The binding site on this bacterial MazF family transcriptional regulator poses a mixed chemical problem: hydrophobic side chains lie among charged ones, and loops expose backbone groups to hydrogen bonding. A nanobody must cover the greasy parts without leaving buried polar groups unpaired.

Target sequence: MAAFGRASVVLVEFPFSDLSKTKLRPAVVLAQANQQDWFLCQITSNAGIDDKAIEIKDTDFVTGSLRQKSFARPDKIFTGHEVLINRRVGILRDDATSKLIEVVVSILRQK

Starting nanobody: QVQLQESGGGLVQAGGSLRLSCTTSGLTSRIFYLSWFRQAPGEEREFVGAIRIRIDRTDYADSVKGRFTISRDNAKNTFYLQMNSLKTEDTAVYYCAARAATDDPDDYDKDYWGQGTQVTVSS

Here is the predicted structure of the unmutated complex.
């Protein structure tokens, strides 16, 4: 099992509704849900019109990088089984992770 | 790189069985998803089934559920498609495809395709 926890940036196997398509997508680990499941936040290279997207800059990493302009999407959280986490590609600074989580919490509280 | 080679195709009577093999080589530890497709002349390539390797889960198209089974032999780097109760409409060139993780920051995974193997089901 790869070592990861809160603030890890990981590549996750992501199935689409078309079962013929499973791809690796980056995500931020937000919290452990249970022993084998984790709350994750989707990362995209194209924020589109998402006004809640949070840019992840190289300076936000303690280690690693995504090597392209990337955005966390606080409205795109999901639960993933740890087996689907392919590998860790970096770790975010605590302040960057906390800011992301605060936005996620704000969305959940409908603020 | 990943290379794929299908084998095991041939002529079989309707109702019969056939097992296809997909032997993988190269950076095979990076493969996380392996799928089978088929294509009949003049038709688009059709999804048959796939295995999500890390969780050992298989999914199949409705047209083959209950008749086709995907399995693997990790020691031989080989995946199998067991085809039972074959019908004439199963006639096609069958392809395996592997999706593998990459180190490319612009593209986290990549698809590799085999050359295909012909399956012909006669009545």
């Amino acid at each position: 099992m790869a070592a990861f926890g809160r603030a890890s940036v990981v590549l996750v196997e992501f199935p689409f509704s078309d079962l013929s398509k499973t791809k690796l997508r980056p995500a931020v680990v937000l919290a452990q849900a249970n022993q084998q499941d984790w709350f994750l936040c989707q990362i995209t290279s194209n924020a589109g019109i998402d006004d809640k997207a949070i840019e992840i800059k190289d300076t936000d990493f303690v280690t690693g990088s995504l090597r392209q302009k990337s955005f966390a999407r606080p409205d795109k959280i999901f639960t993933g089984h740890e087996v689907l986490i392919n590998r860790r590609v970096g770790i975010l600074r605590d302040d960057a992770t906390s800011k992301l989580i605060e936005v996620v919490v704000s969305i959940l509280r409908q603020k | 790189q990943v290379q794929l080679q299908e084998s095991g195709g041939g002529l079989v009577q309707a109702g019969g069985s056939l097992r296809l093999s997909c032997t993988t080589s190269g950076l095979t530890s990076r493969i996380f998803y392996l799928s089978w497709f088929r294509q009949a002349p003049g038709e688009e390539r059709e999804f048959v089934g796939a295995i999500r390797i890390r969780i050992d889960r298989t999914d199949y198209a409705d047209s083959v559920k209950g008749r086709f089974t995907i399995s693997r032999d990790n020691a031989k780097n080989t995946f199998y498609l067991q085809m039972n109760s074959l019908k004439t409409e199963d006639t096609a060139v069958y392809y395996c495809a592997a999706r593998a993780a990459t180190d490319d920051p612009d593209d986290y995974d990549k698809d590799y395709w085999g050359q295909g193997t012909q399956v012909t089901v006669s009545s």

All structures and outcomes here are computed, with binding effects estimated from modelled interfaces rather than measured. Numbering runs sequentially along each chain, not by an antibody scheme. Replacements are always in the nanobody, and target residues are marked as such.

Trial 1 applies D103G, P105Y and D109E to the starting design, the initial running best. In CDR3, D103 grazes target R87, P105 rests against target R67, and D109 forms a salt bridge with target K23 and a hydrogen bond to the target L24 backbone. Predicted binding is reduced. No reliable pose emerges; the longer glutamate may fit that polar arrangement poorly.

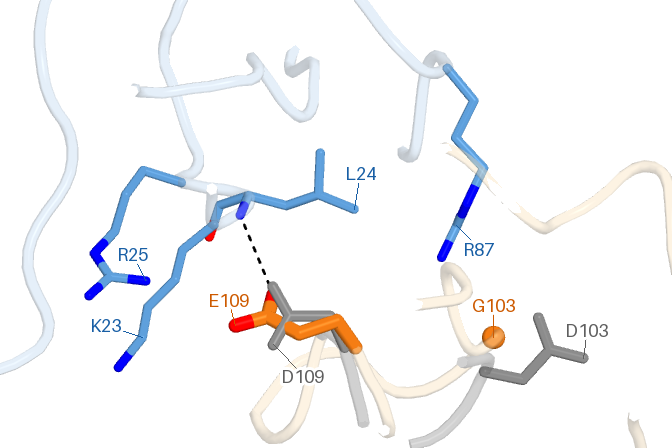
D109E and D103G near target K23, L24 and R87, with old side chains gray, new ones orange and target residues blue. The close-ups each come from a single predicted structure, whose polar contacts are dashed; the text counts only contacts that most of the models share.

Trial 2 combines F32K, R54L and Y108F. F32 in CDR1 lies against target E13, T22, K23 and L24; R54 in CDR2 hydrogen-bonds to the backbone of target V83 and I85; Y108 in CDR3 covers target L11 and P26. The modelled interface deteriorates. The variant cannot be placed with confidence, so the responsible replacement is unknown.

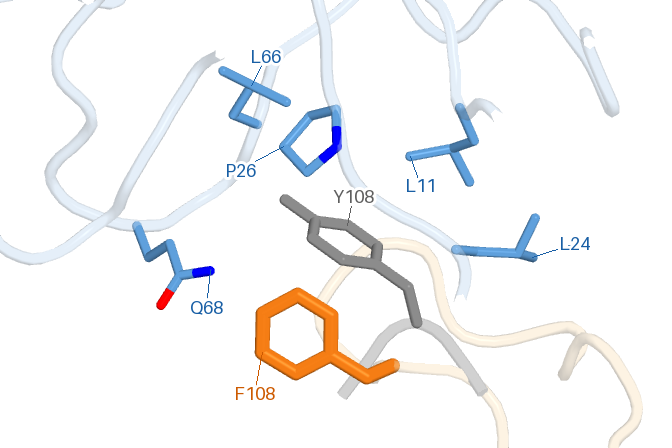
Y108F, overlaid on the earlier pose, near target L11, L24 and P26.

Trial 3 makes F32L, R99Y and P105D, changing two packing residues and the CDR3 arginine that touches target K23 and hydrogen-bonds to the target T22 backbone. This variant is less likely to bind, by the model. Its pose is uncertain, perhaps because both F32 and R99 help grip that stretch.

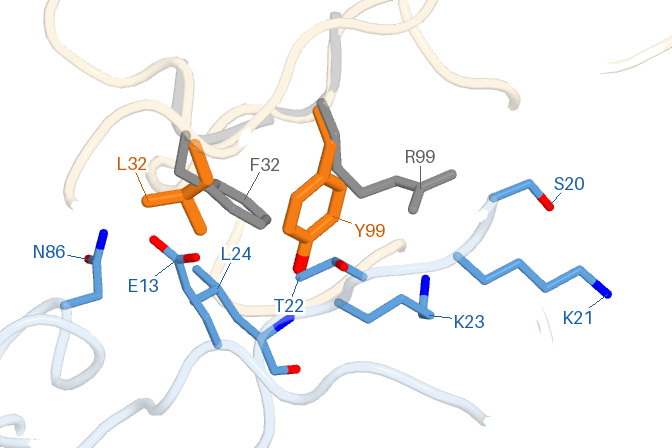
R99Y and F32L, overlaid on the earlier pose, near target T22, K23 and L24.

Trial 4 brings together R99S, A101N and D109E. R99 and D109 both meet target K23, while A101 in CDR3 brushes target L24 and N86. Predicted binding falls. No dependable pose results, and serine is plausibly too short to reach where arginine does.

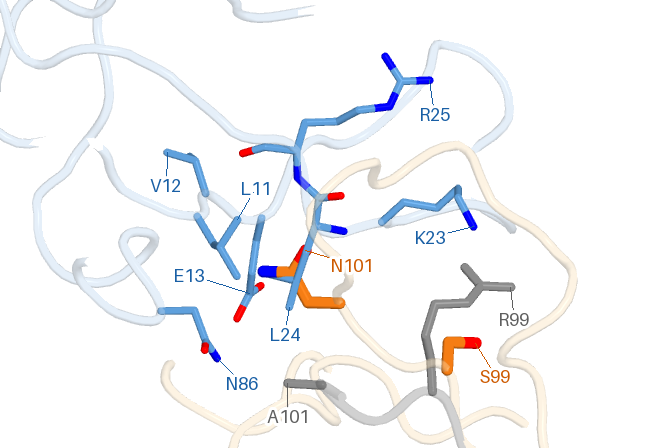
R99S and A101N, overlaid on the earlier pose, near target K23, L24 and N86.

Trial 5 introduces R54M, A101L and D109H, at the arginine bonded to target V83 and I85, the alanine beside target L24, and the partner of target K23. The modelled interface worsens. The binding geometry is unresolved, though histidine cannot supply aspartate's negative charge.

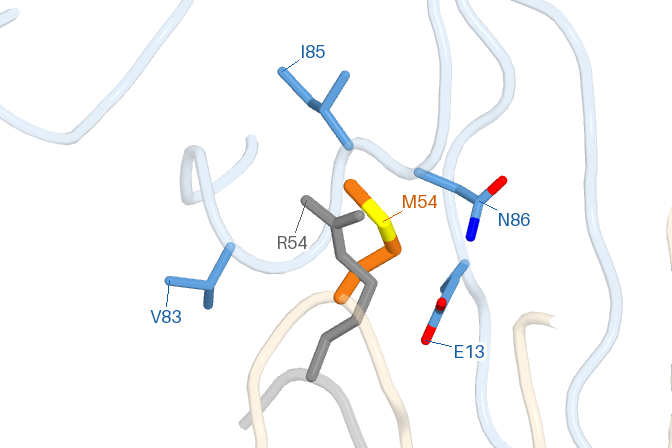
R54M near target V83, I85 and N86.

Trial 6 makes the conservative replacements F32L, R54K and I55L. F32 and R54 hold the contacts already described, and I55 in CDR2 leans on target L84. Predicted binding is reduced. With no trustworthy pose, one can only infer that shape matters somewhere in this set, beyond charge or hydrophobicity.

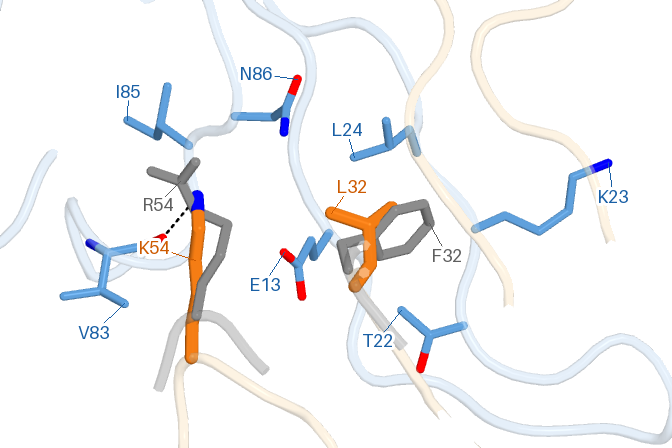
F32L and R54K near target E13, L24, V83 and I85.

Trial 7 tests A101D alone, where alanine sits lightly against target L24 and N86. By the model, binding becomes less likely. No pose is convincing; the space may suit only a small side chain, consistent with the asparagine and leucine variants. The starting design remains the running best.

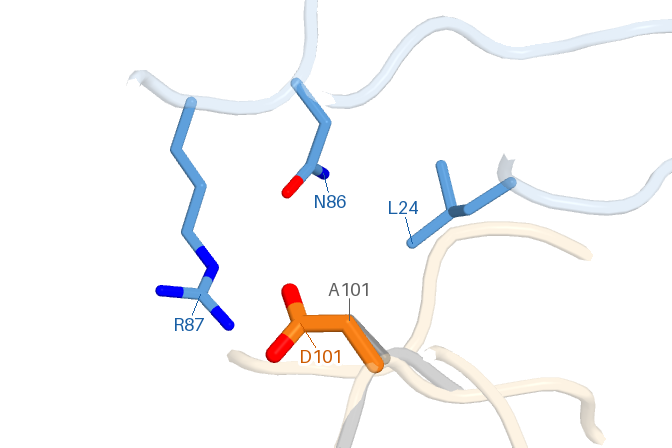
A101D near target L24, N86 and R87.

Trial 8 tests D103Y, replacing the aspartate that only skims target R87. The modelled interface improves greatly, and this becomes the running best. Y103 packs against target V89, and D109 adds packing on target L24. Hydrophobic contact seems to be worth more here than a loosely placed charge, even though T102 loses its backbone hydrogen bond to target R87 and the nanobody's R30 now lies near that like charge.

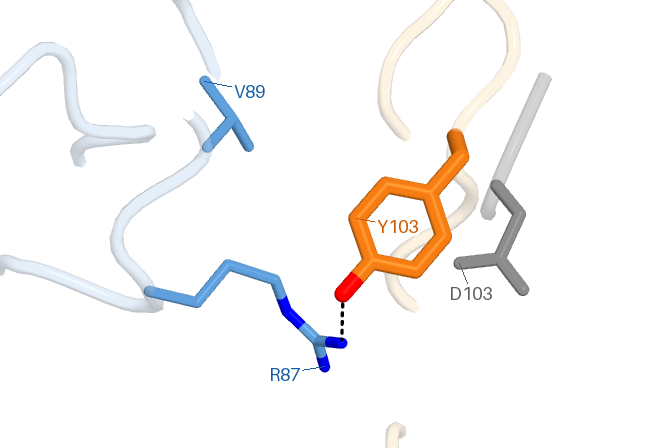
D103Y near target R87 and V89.

Trial 9 makes D107A in CDR3, where the aspartate has only marginal contact with target K23. Predicted binding drops sharply. The model finds no secure pose, and so faint a contact does not explain the loss.

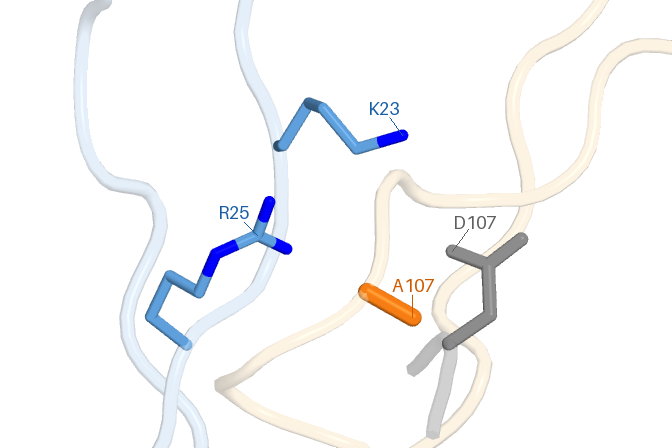
D107A, overlaid on the earlier pose, near target K23 and R25.

Trial 10 combines R52W, D59L and Y108L. In CDR2, R52 forms a salt bridge with target E13 and a hydrogen bond with target T22, and D59 grazes target L19; Y108 covers target L11, L24 and P26. The modelled interface deteriorates severely. No pose is well defined, and losing both a charge pair and an aromatic ring is a plausible cause.

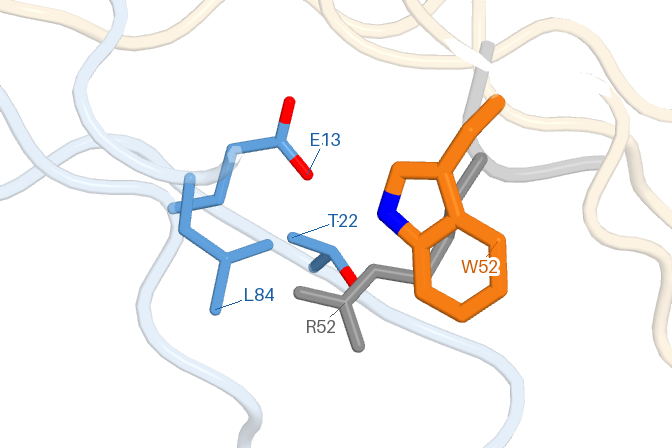
R52W, overlaid on the earlier pose, near target E13, T22 and L84.

Trial 11 tries I53V, at a CDR2 position with no persistent target contact. Predicted binding is reduced. Valine makes no steady contact either, while T102 regains its bond to target R87 and R30 leaves that arginine. These seemingly helpful shifts leave the result unexplained.

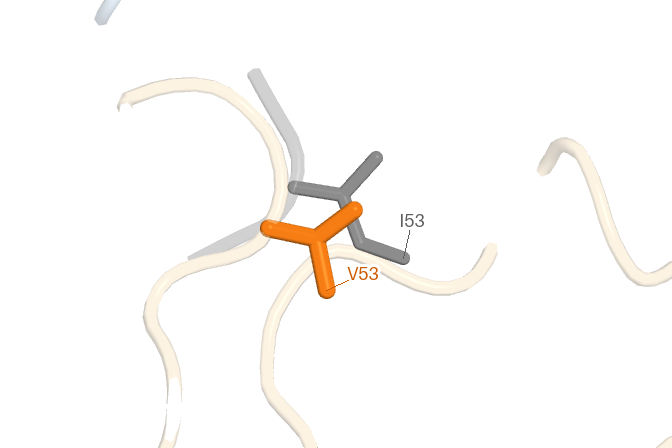
I53V, with no target residue close enough to draw.

Trial 12 makes F32G, R54G and D109V. F32 and D109 both engage target K23 and L24, and R54 bonds to the target V83 and I85 backbone while touching target N86. The variant is much less likely to bind, by the model. It has no settled pose, probably because so much packing and polar contact goes at once.

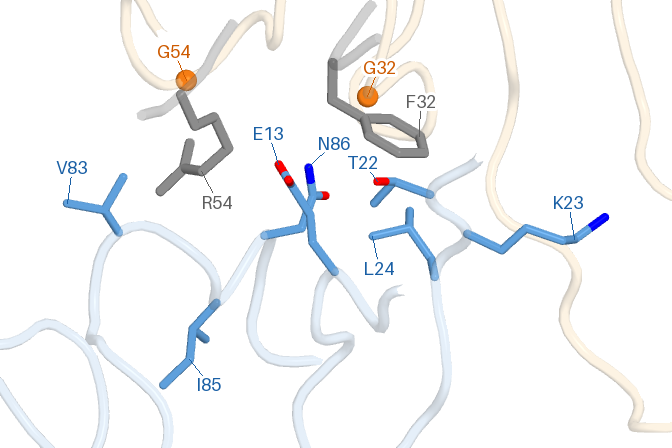
F32G and R54G, overlaid on the earlier pose, near target K23, L24, V83 and I85.

Trial 13 combines F32L, Y33L and P105Y. Next to F32 and its patch around target L24, Y33 hydrogen-bonds to the backbone of target S20 and K21; P105 contacts target R67 and Q68. Predicted binding is greatly reduced. The placement is unreliable, and the three effects cannot be separated.

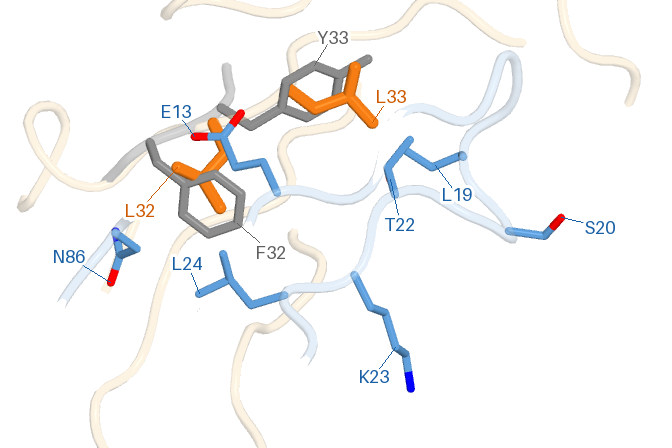
Y33L and F32L near target L19, S20, T22 and L24.

Trial 14 makes Y33Q, R54Q and Y103L, at residues contacting target S20 and K21, V83 and I85, and V89, respectively. Predicted binding is essentially unchanged, and the D103Y design stays the running best. Q33 hydrogen-bonds to target S20 and T22, Q54 keeps only faint contacts, and L103 packs on target R87, to which T102 bonds again. Gains and losses may cancel.

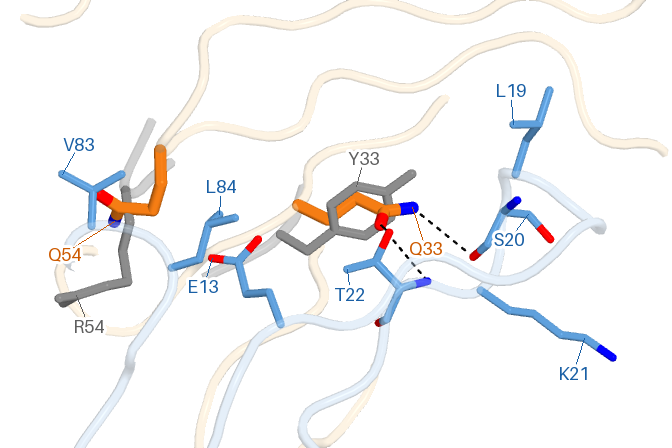
Y33Q and R54Q near target S20, T22, V83 and L84.

Trial 15 combines R30S, Y33L and D107A. R30 in CDR1 sits near the like charge of target R87, Y33 lies along target S20 to T22, and D107 brushes target K23. The modelled interface improves, and all three replacements enter the running best. S30 makes no steady contact, L33 and the nanobody's A50 pack on target L19, and the A107 backbone hydrogen-bonds to target R67. R52 also gains contacts with target P15 and F16. Relieved repulsion and better cover for target L19 may both contribute, but no replacement can be credited alone. D107A, costly by itself in trial 9, evidently depends on context.

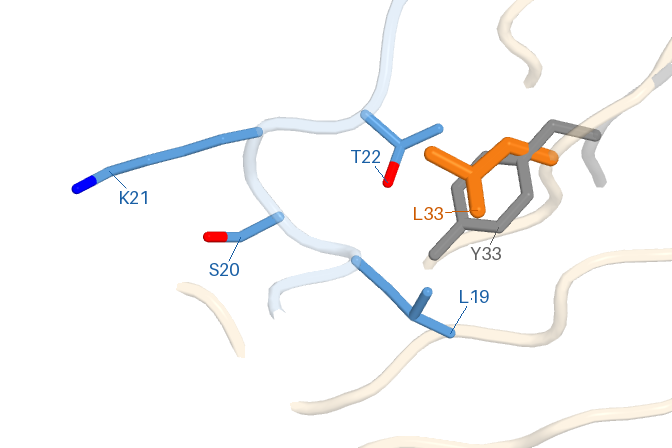
Y33L near target L19, S20, K21 and T22.

Trial 16 tests A101P, where alanine lightly meets target L24, N86 and R87. Predicted binding falls steeply. Proline packs on target L24, but L33 loses target L19 and R52 loses target P15 and F16. As with the other larger residues tried here, crowding may shift the nanobody.

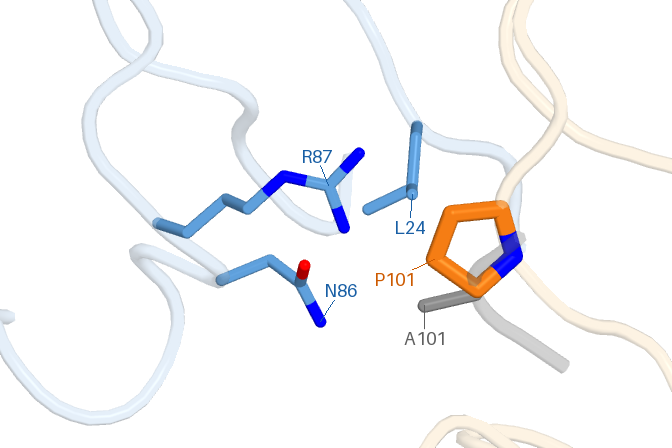
A101P near target L24, N86 and R87.

Trial 17 repeats I53V on the new running best, where I53 still has no steady target contact. The variant is more likely to bind, by the model, and is carried forward. V53 remains out of contact, but framework residue F47 gains packing on target L19, while R52 loses its bond to target T22. The reversal from trial 11 suggests an indirect effect that depends on the surrounding replacements.

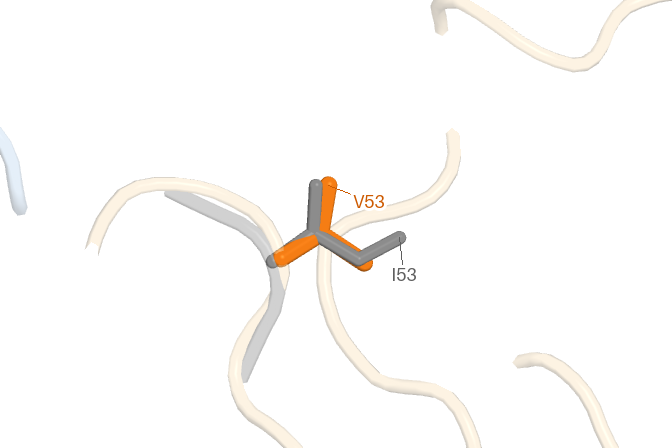
I53V, with no target residue near enough to show.

Trial 18 isolates Y108F, removing the hydroxyl from a ring that touches target L11, P26 and R67. The modelled interface deteriorates markedly. F108 keeps target L11 and P26 but trades target R67 for L24; L33 and F47 both lose target L19, and R52 loses its bond to target P15. The hydroxyl, also absent from the earlier variants at this position, may help set the nanobody's orientation.

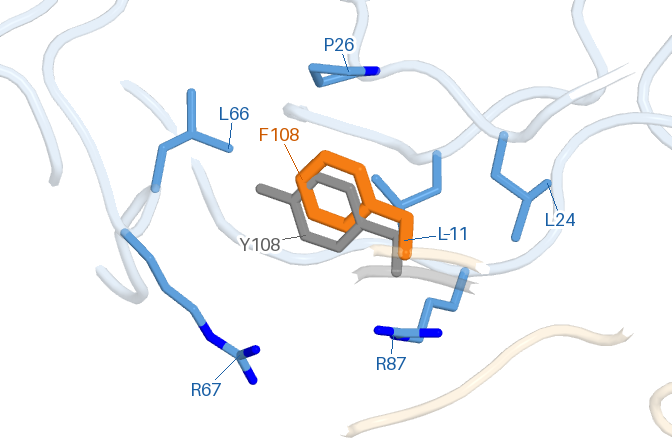
Y108F near target L11, L24, P26 and R67.

The overall best is the trial 17 design, carrying R30S, Y33L, I53V, D103Y and D107A. Its predicted binding is far better than the start's, and its interface is confidently modelled.

Final nanobody: QVQLQESGGGLVQAGGSLRLSCTTSGLTSSIFLLSWFRQAPGEEREFVGAIRVRIDRTDYADSVKGRFTISRDNAKNTFYLQMNSLKTEDTAVYYCAARAATYDPDAYDKDYWGQGTQVTVSS

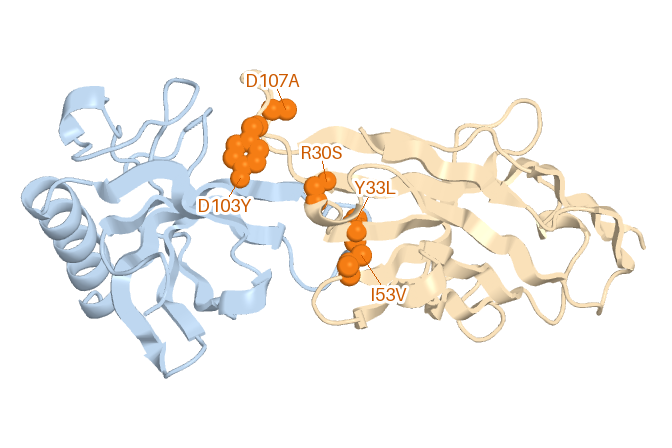
The final complex, target pale blue and nanobody pale orange, with side chains that differ from the start as orange spheres.

For this target, the predictions favor hydrophobic cover for target L19 from L33, F47 and A50, tyrosine at 108 over target L11 and P26, and a bulky uncharged residue at 103 near target R87 and V89, with tyrosine best supported. They favor keeping position 101 small. The interface also rests on F32 against target L24, R52 paired with target E13, D109 paired with target K23, R99 bonded to the target T22 backbone, and R54 and I55 at target V83 and L84, although these were changed only in groups. The predictions argue against enlarging A101, removing the Y108 hydroxyl and, more tentatively, leaving a positive charge beside target R87. Replacements at 53 and 107 need judging in context, since their modelled outcomes reverse with the rest of the sequence.